Student: The target is a DUF4326 domain-containing protein, or possibly one domain of it: MRLPIRIQRRRARGWRMPAHTKYVGRGSLYGNPYRVARSARELEEGGELVVASADEAVARYREWIEQTREGRFVASCAARNLWGLDLACWCKLDQPCHADVLLEIANPRGEDEFKNRYYRMWDRE
The starting design is a helical minibinder: QVDSASEAAFRRRLFRALARELGISERELRRIYREARRRGGGSEEAADSALLQFYEFARERRRRQ

A model of the two together, with the target as the first chain:
């Protein structure tokens, strides 16, 4: 089984969500509520969920995942349910995206990989 | 109070998204959460754990169809 990747969801004619892929964009349980401002005015007036850049949006998501009860719940869902799945959102593949955070949580490498696999085996019986 | 309002907004979005993924109404999900919290002596951690298990159970049933 190859390592899971990000998939860019597209509006193009004929595009279909691939097998073994989970949508993690806005509206889903895993969606990033932080979004990049479209203008300086929106950044000034949009409140704390509107940020200046895609890098900031991802940094805010990572902080939320690590530091809040709700974020840790989403992280637990990801760790237990997203292992081995490609993750789709609308973000271009060359741009920062919260899906990268979810891939890290769901598919840890090294020592964390062992612990995560053991945990899943425990849940199955 | 911007930080407190943001946490409440996250919680509302979480419940809405979770209900959608489970195929039930937000009202039903909140009822399940309240019952889990009551069984856990008011503990939000216990209620969160119950929701996680419920989510996994619902996903497993869907996969087998």
């Amino acid at each position: 089984m190859r390592l899971p990747i990000r998939i860019q969801r597209r509006r193009a004619r004929g595009w279909r969500m691939p097998a073994h892929t989970k949508y993690v964009g806005r509206g889903s349980l895993y969606g990033n509520p932080y979004r990049v401002a479209r203008s300086a005015r929106e950044l000034e007036e949009g409140g704390e969920l509107v940020v200046a850049s895609a890098d900031e949006a991802v940094a805010r998501y990572r902080e939320w995942i690590e530091q809040t009860r709700e974020g840790r719940f989403v992280a637990s869902c990801a760790a237990r349910n997203l292992w081995g799945l490609d993750l789709a959102c609308w973000c271009k593949l060359d741009q920062p995206c919260h899906a990268d955070v979810l891939l890290e949580i769901a598919n840890p490498r090294g020592e964390d990989e062992f612990k995560n696999r053991y945990y899943r085996m425990w849940d199955r019986e | 109070q911007v930080d407190s309002a943001s946490e409440a907004a996250f919680r509302r979005r979480l419940f809405r998204a979770l209900a959608r993924e489970l195929g039930i109404s937000e009202r039903e999900l909140r009822r399940i959460y309240r019952e889990a919290r009551r069984r856990g002596g008011g503990s939000e951690e216990a209620a969160d754990s119950a929701l996680l298990q419920f989510y996994e159970f619902a996903r497993e049933r869907r996969r087998r169809q």
Where does it sit?

Tutor: Its first and third helices lie against a helical surface of the target, including R69, F73 and R80, and against loops bearing L29 and L49. All structures and binding effects here are computed, not measured. We compare each trial with the best design so far, the baseline.

Student: Binder Q53, in helix 3, has no steady target contact. What happens to predicted binding with Q53→R?

Tutor: It likely stays put, so the baseline stands. Arginine finds no lasting partner either.

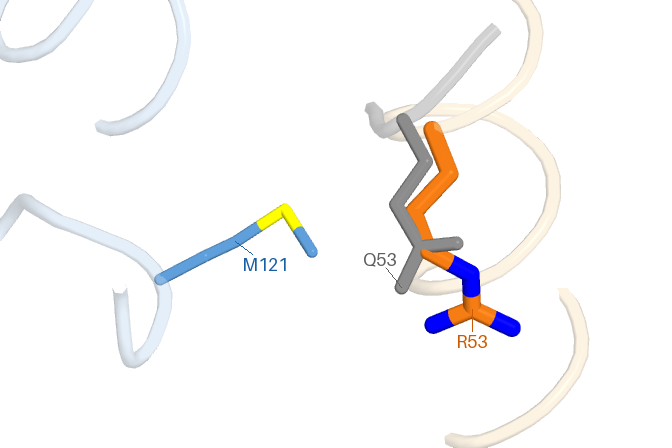
Q53→R near target M121, with the old side chain gray, the new one orange and target residues blue. Only one of the repeated predictions is pictured each time, with dashes for its possible hydrogen bonds; the text counts only contacts that most of the models share.

Student: Binder E56, in helix 3, forms a salt bridge with target R80. Is E56→D worth synthesizing if my goal is tighter predicted binding?

Tutor: Yes, it is predicted to bind better, and it becomes the baseline. Aspartate keeps the bridge and adds a hydrogen bond to target N81. The shorter side chain may suit both partners.

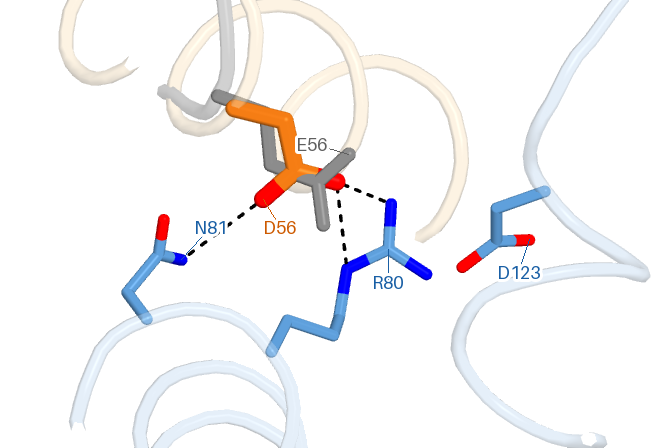
E56→D with target R80, N81 and D123.

Student: Binder E21, in helix 1, pairs with target K22. Is complex formation favoured or disfavoured by E21→W?

Tutor: Strongly disfavoured, in the prediction. No reliable binding arrangement emerges. Tryptophan cannot form that salt bridge, and its bulk may also interfere.

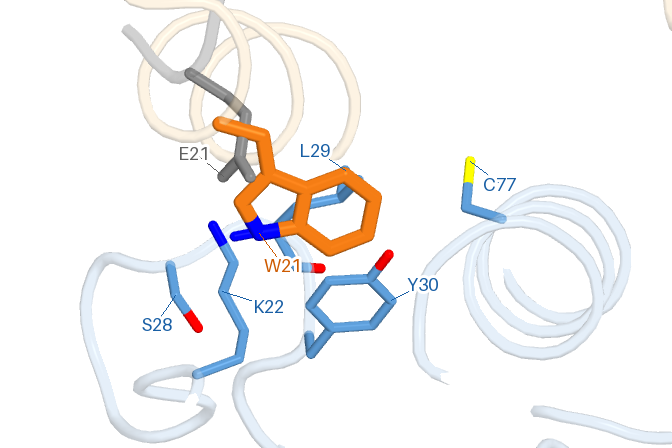
E21→W overlaid on the earlier pose, with target K22, L29 and Y30.

Student: Binder L52, in helix 3, rests against target F73, S76, C77 and R80, while E21 pairs with target K22. Does E21→L/L52→E make the binder stickier?

Tutor: No, it is predicted to be far less sticky, with no trustworthy placement. Losing the bridge or putting charge against a partly hydrophobic patch could each be responsible.

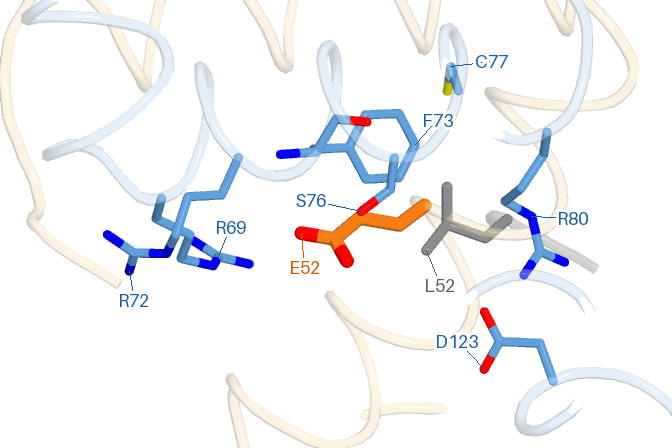
L52→E overlaid on the earlier pose, with target F73, S76, C77 and R80.

Student: Does E21→K, reversing the charge facing target K22, enhance computed affinity over the baseline?

Tutor: No, predicted affinity is greatly diminished, and the pose is uncertain. Two lysines may repel, but the missing acid is what this shares with the other replacements here.

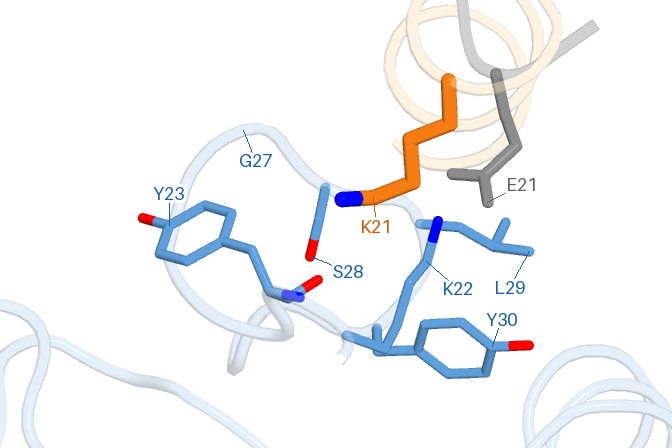
E21→K overlaid on the earlier pose, with target K22, Y23 and L29.

Student: Binder R13, in helix 1, grazes target P33 and L49; R63, in helix 3, has no steady contact. True or false: with R13→Q/R63→E, it is no longer predicted to bind as well.

Tutor: True, it is expected to bind less well. Q13 just brushes target G27, and E63 finds no partner. These contacts do not explain the drop.

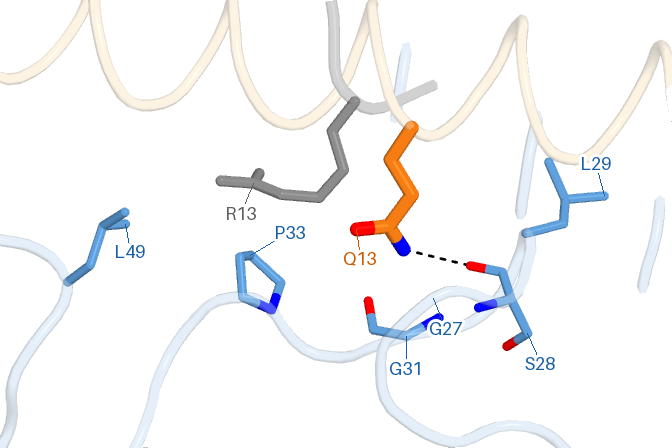
R13→Q with target G27, P33 and L49.

Student: In binder helix 1, S6 hydrogen-bonds to target E48, and F10 nestles among target P33, Y34, L49, W64 and E70. What happens with S6→F/F10→W?

Tutor: Predicted binding goes down. F6 leans on target E48 and L49 without the hydrogen bond, while W10 retains only target P33 and W64. Tryptophan may fit this pocket poorly, though either edit could be responsible.

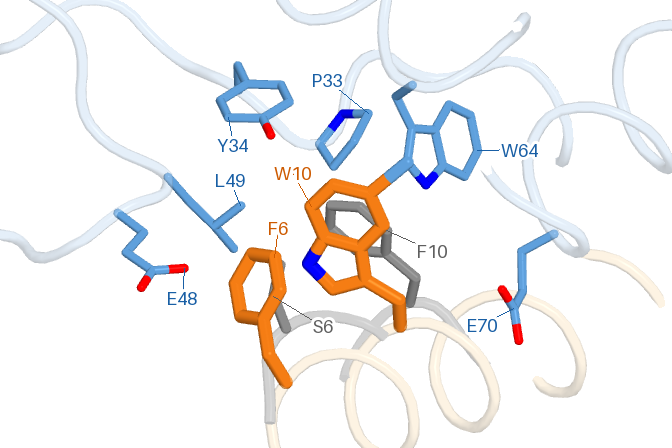
S6→F/F10→W with target P33, Y34, E48, L49 and W64.

Student: Binder E44, in helix 3, lies against target R69 and forms a salt bridge, as E21 does with target K22. Is E21→Y/E44→S worth making?

Tutor: No, it is expected to bind far worse, and no dependable pose appears. Both acids are gone, but every variant lacking E21 has fared this way, so we learn little about E44.

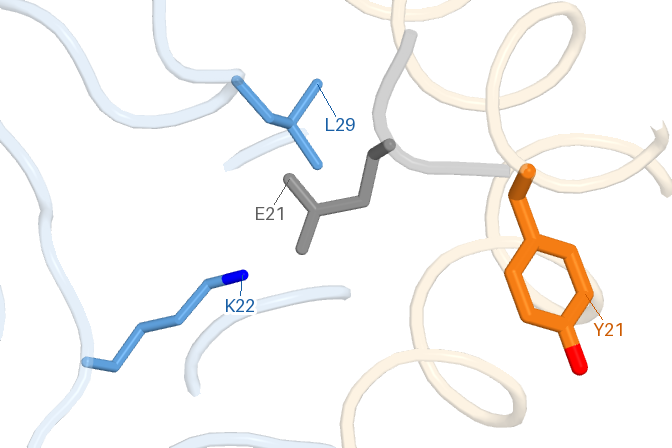
E21→Y overlaid on the earlier pose, with target K22 and L29.

Student: Binder R20, in helix 1, hydrogen-bonds to the backbone of target G27. Does R20→L favour or disfavour the complex?

Tutor: Neither, by prediction, so we keep arginine. Leucine makes no steady contact, suggesting that the hydrogen bond contributes little.

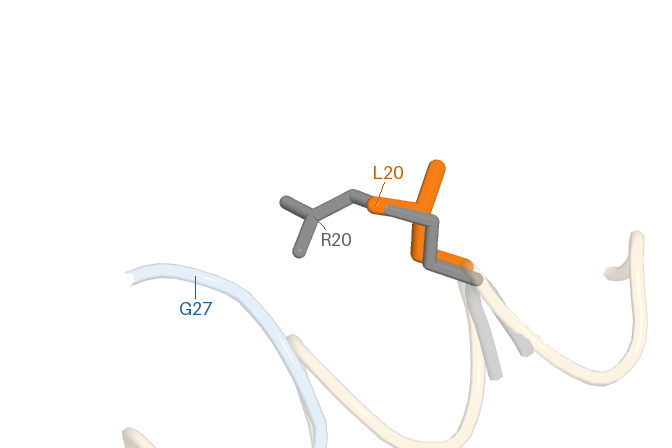
R20→L with target G27.

Student: Binder S6 hydrogen-bonds to target E48, and A9, a turn along, has no steady contact. Does S6→L/A9→R make it stickier?

Tutor: Yes, much stickier in the model, and this is the new baseline. Both side chains settle against target L49. Leucine and arginine's hydrocarbon stem plausibly shield that greasy residue from water, outweighing the lost hydrogen bond. Neither edit can take the credit alone.

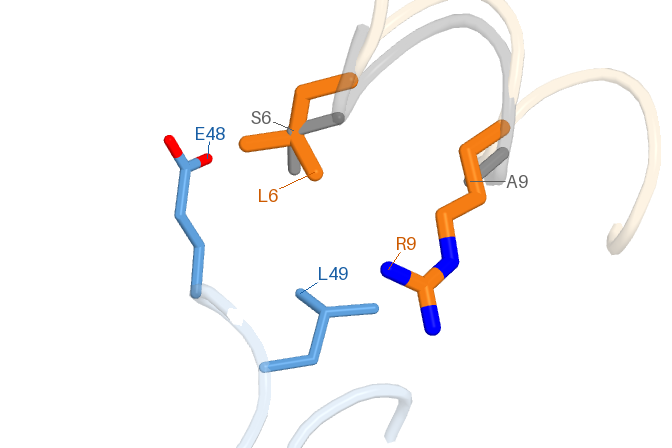
S6→L/A9→R with target E48 and L49.

Student: Binder D48, in helix 3, forms a salt bridge with target R69. Does D48→F enhance modelled affinity?

Tutor: Yes, predicted affinity rises, and the edit joins the baseline. The ring contacts target R69, F73 and W122, while binder E45 picks up a bridge to that arginine. The design probably gains aromatic packing while neighbouring acids satisfy the charge.

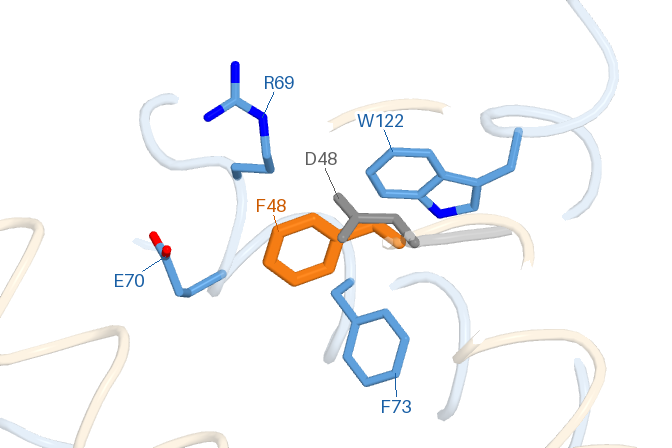
D48→F with target R69, E70, F73 and W122.

Student: Binder E44 pairs with target R69, and S49, also in helix 3, touches target W122. True or false: with E44→P/S49→R, it is predicted to bind less well.

Tutor: False; it is expected to bind about as well, leaving the baseline unchanged. P44 still touches target R69, and R49 hydrogen-bonds to the backbone of target W122. Gains and losses may cancel, or both may be minor.

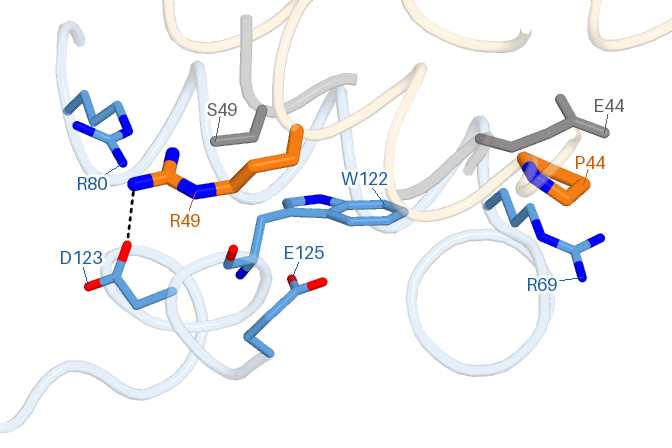
E44→P/S49→R with target R69, W122 and E125.

Student: What happens with S49→R alone, beside target W122?

Tutor: Computed binding stays put, so serine remains. Arginine packs against that tryptophan and bonds to its backbone, while binder E44 loses its bridge to target R69. The similar result with and without proline suggests that the acid at 44 is dispensable here.

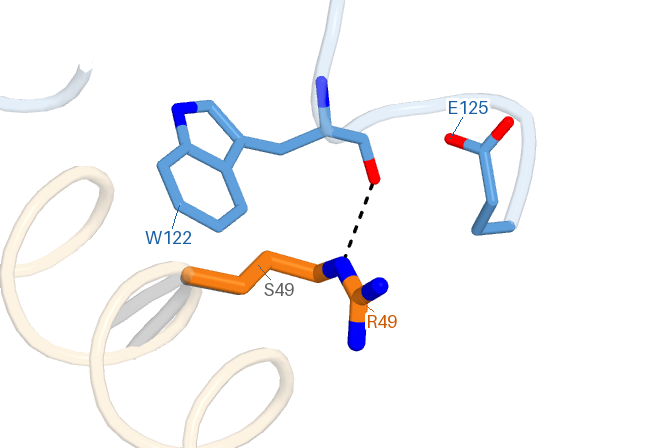
S49→R with target W122 and E125.

Student: Binder F48 contacts target R69, F73 and W122; binder L52 contacts target F73, S76, C77, R80 and W122. Is F48→Y/L52→V worth synthesizing?

Tutor: Probably not; predicted binding looks unchanged, and the baseline stays. Y48 adds a hydrogen bond to target E70, while the smaller V52 loses target S76 and C77. Both still cover target F73 and W122, which may be what matters.

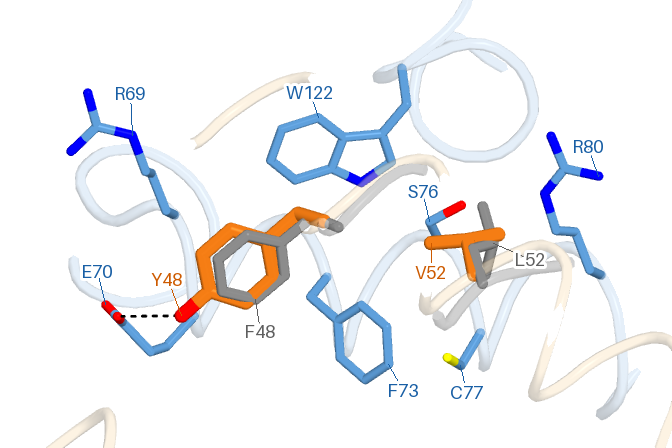
F48→Y/L52→V with target E70, F73, S76, C77 and W122.

Student: Binder R20 now only skims target G27. Is the complex favoured or disfavoured by R20→K?

Tutor: Neither, as modelled, so it is not adopted. Lysine skims the same glycine. As with leucine, the position seems too peripheral to matter much.

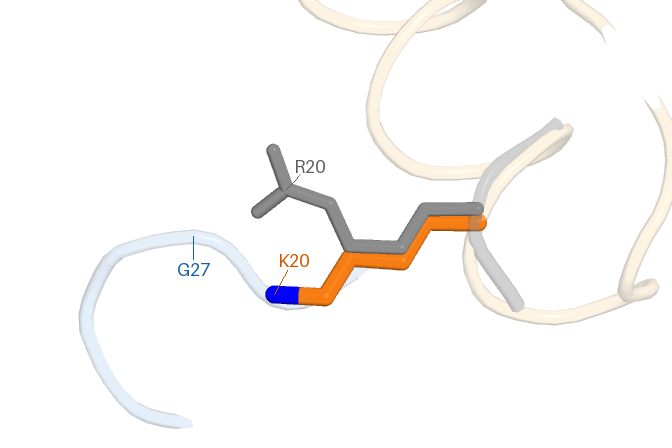
R20→K with target G27.

Student: Binder Y55, in helix 3, lies against target L29, C77 and N81 and hydrogen-bonds to target Y30. Does Y55→A make it stickier?

Tutor: No, it is predicted to be about equally sticky, and tyrosine stays. Alanine loses those contacts, and binder D56 loses its bond to target N81. New contacts elsewhere, such as binder A17 against target L29, might compensate, but the tolerance is not clearly explained.

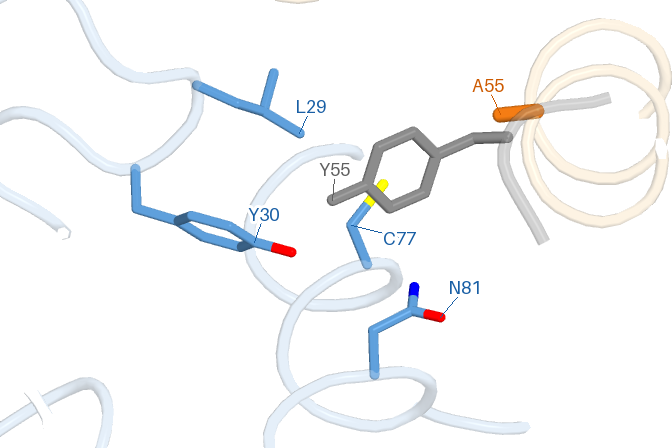
Y55→A with target L29, Y30, C77 and N81.

Student: Which design comes out best?

Tutor: The one carrying S6→L/A9→R/D48→F/E56→D, with a confidently modelled interface and far better predicted binding than the start: QVDSALEARFRRRLFRALARELGISERELRRIYREARRRGGGSEEAAFSALLQFYDFARERRRRQ

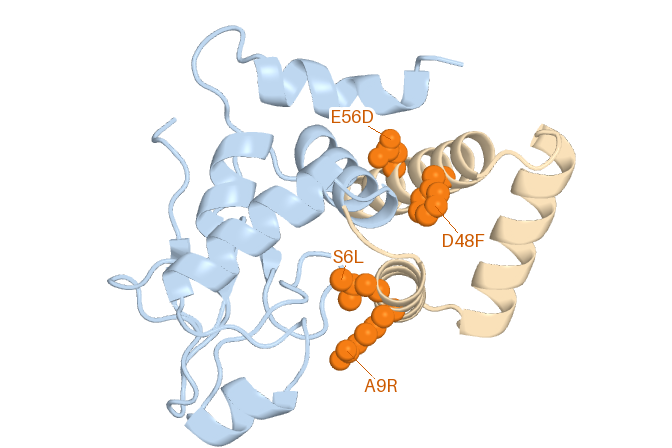
The final complex, target pale blue and binder pale orange, with side chains changed from the start as orange spheres.

Student: So what does this target want from a binder?

Tutor: The predictions favour hydrophobic packing flanked by well-placed acids. On binder helix 1, they favour glutamate at 21 facing target K22, the L6/R9 pair over target L49, and phenylalanine at 10 in the pocket by target P33 and W64. On helix 3, they favour an aromatic at 48 and a nonpolar residue at 52 against target F73 and W122, plus aspartate at 56 beside target R80 and N81. Binder L14, L18 and L51 also cover target F73, though no trial probes them.

Binder positions 20, 44, 49, 53 and 55 tolerate some change. Above all, the predictions argue against replacing binder E21. They also warrant caution with S6→F/F10→W, R13→Q/R63→E and a charge at binder 52, although those edits appear only in pairs.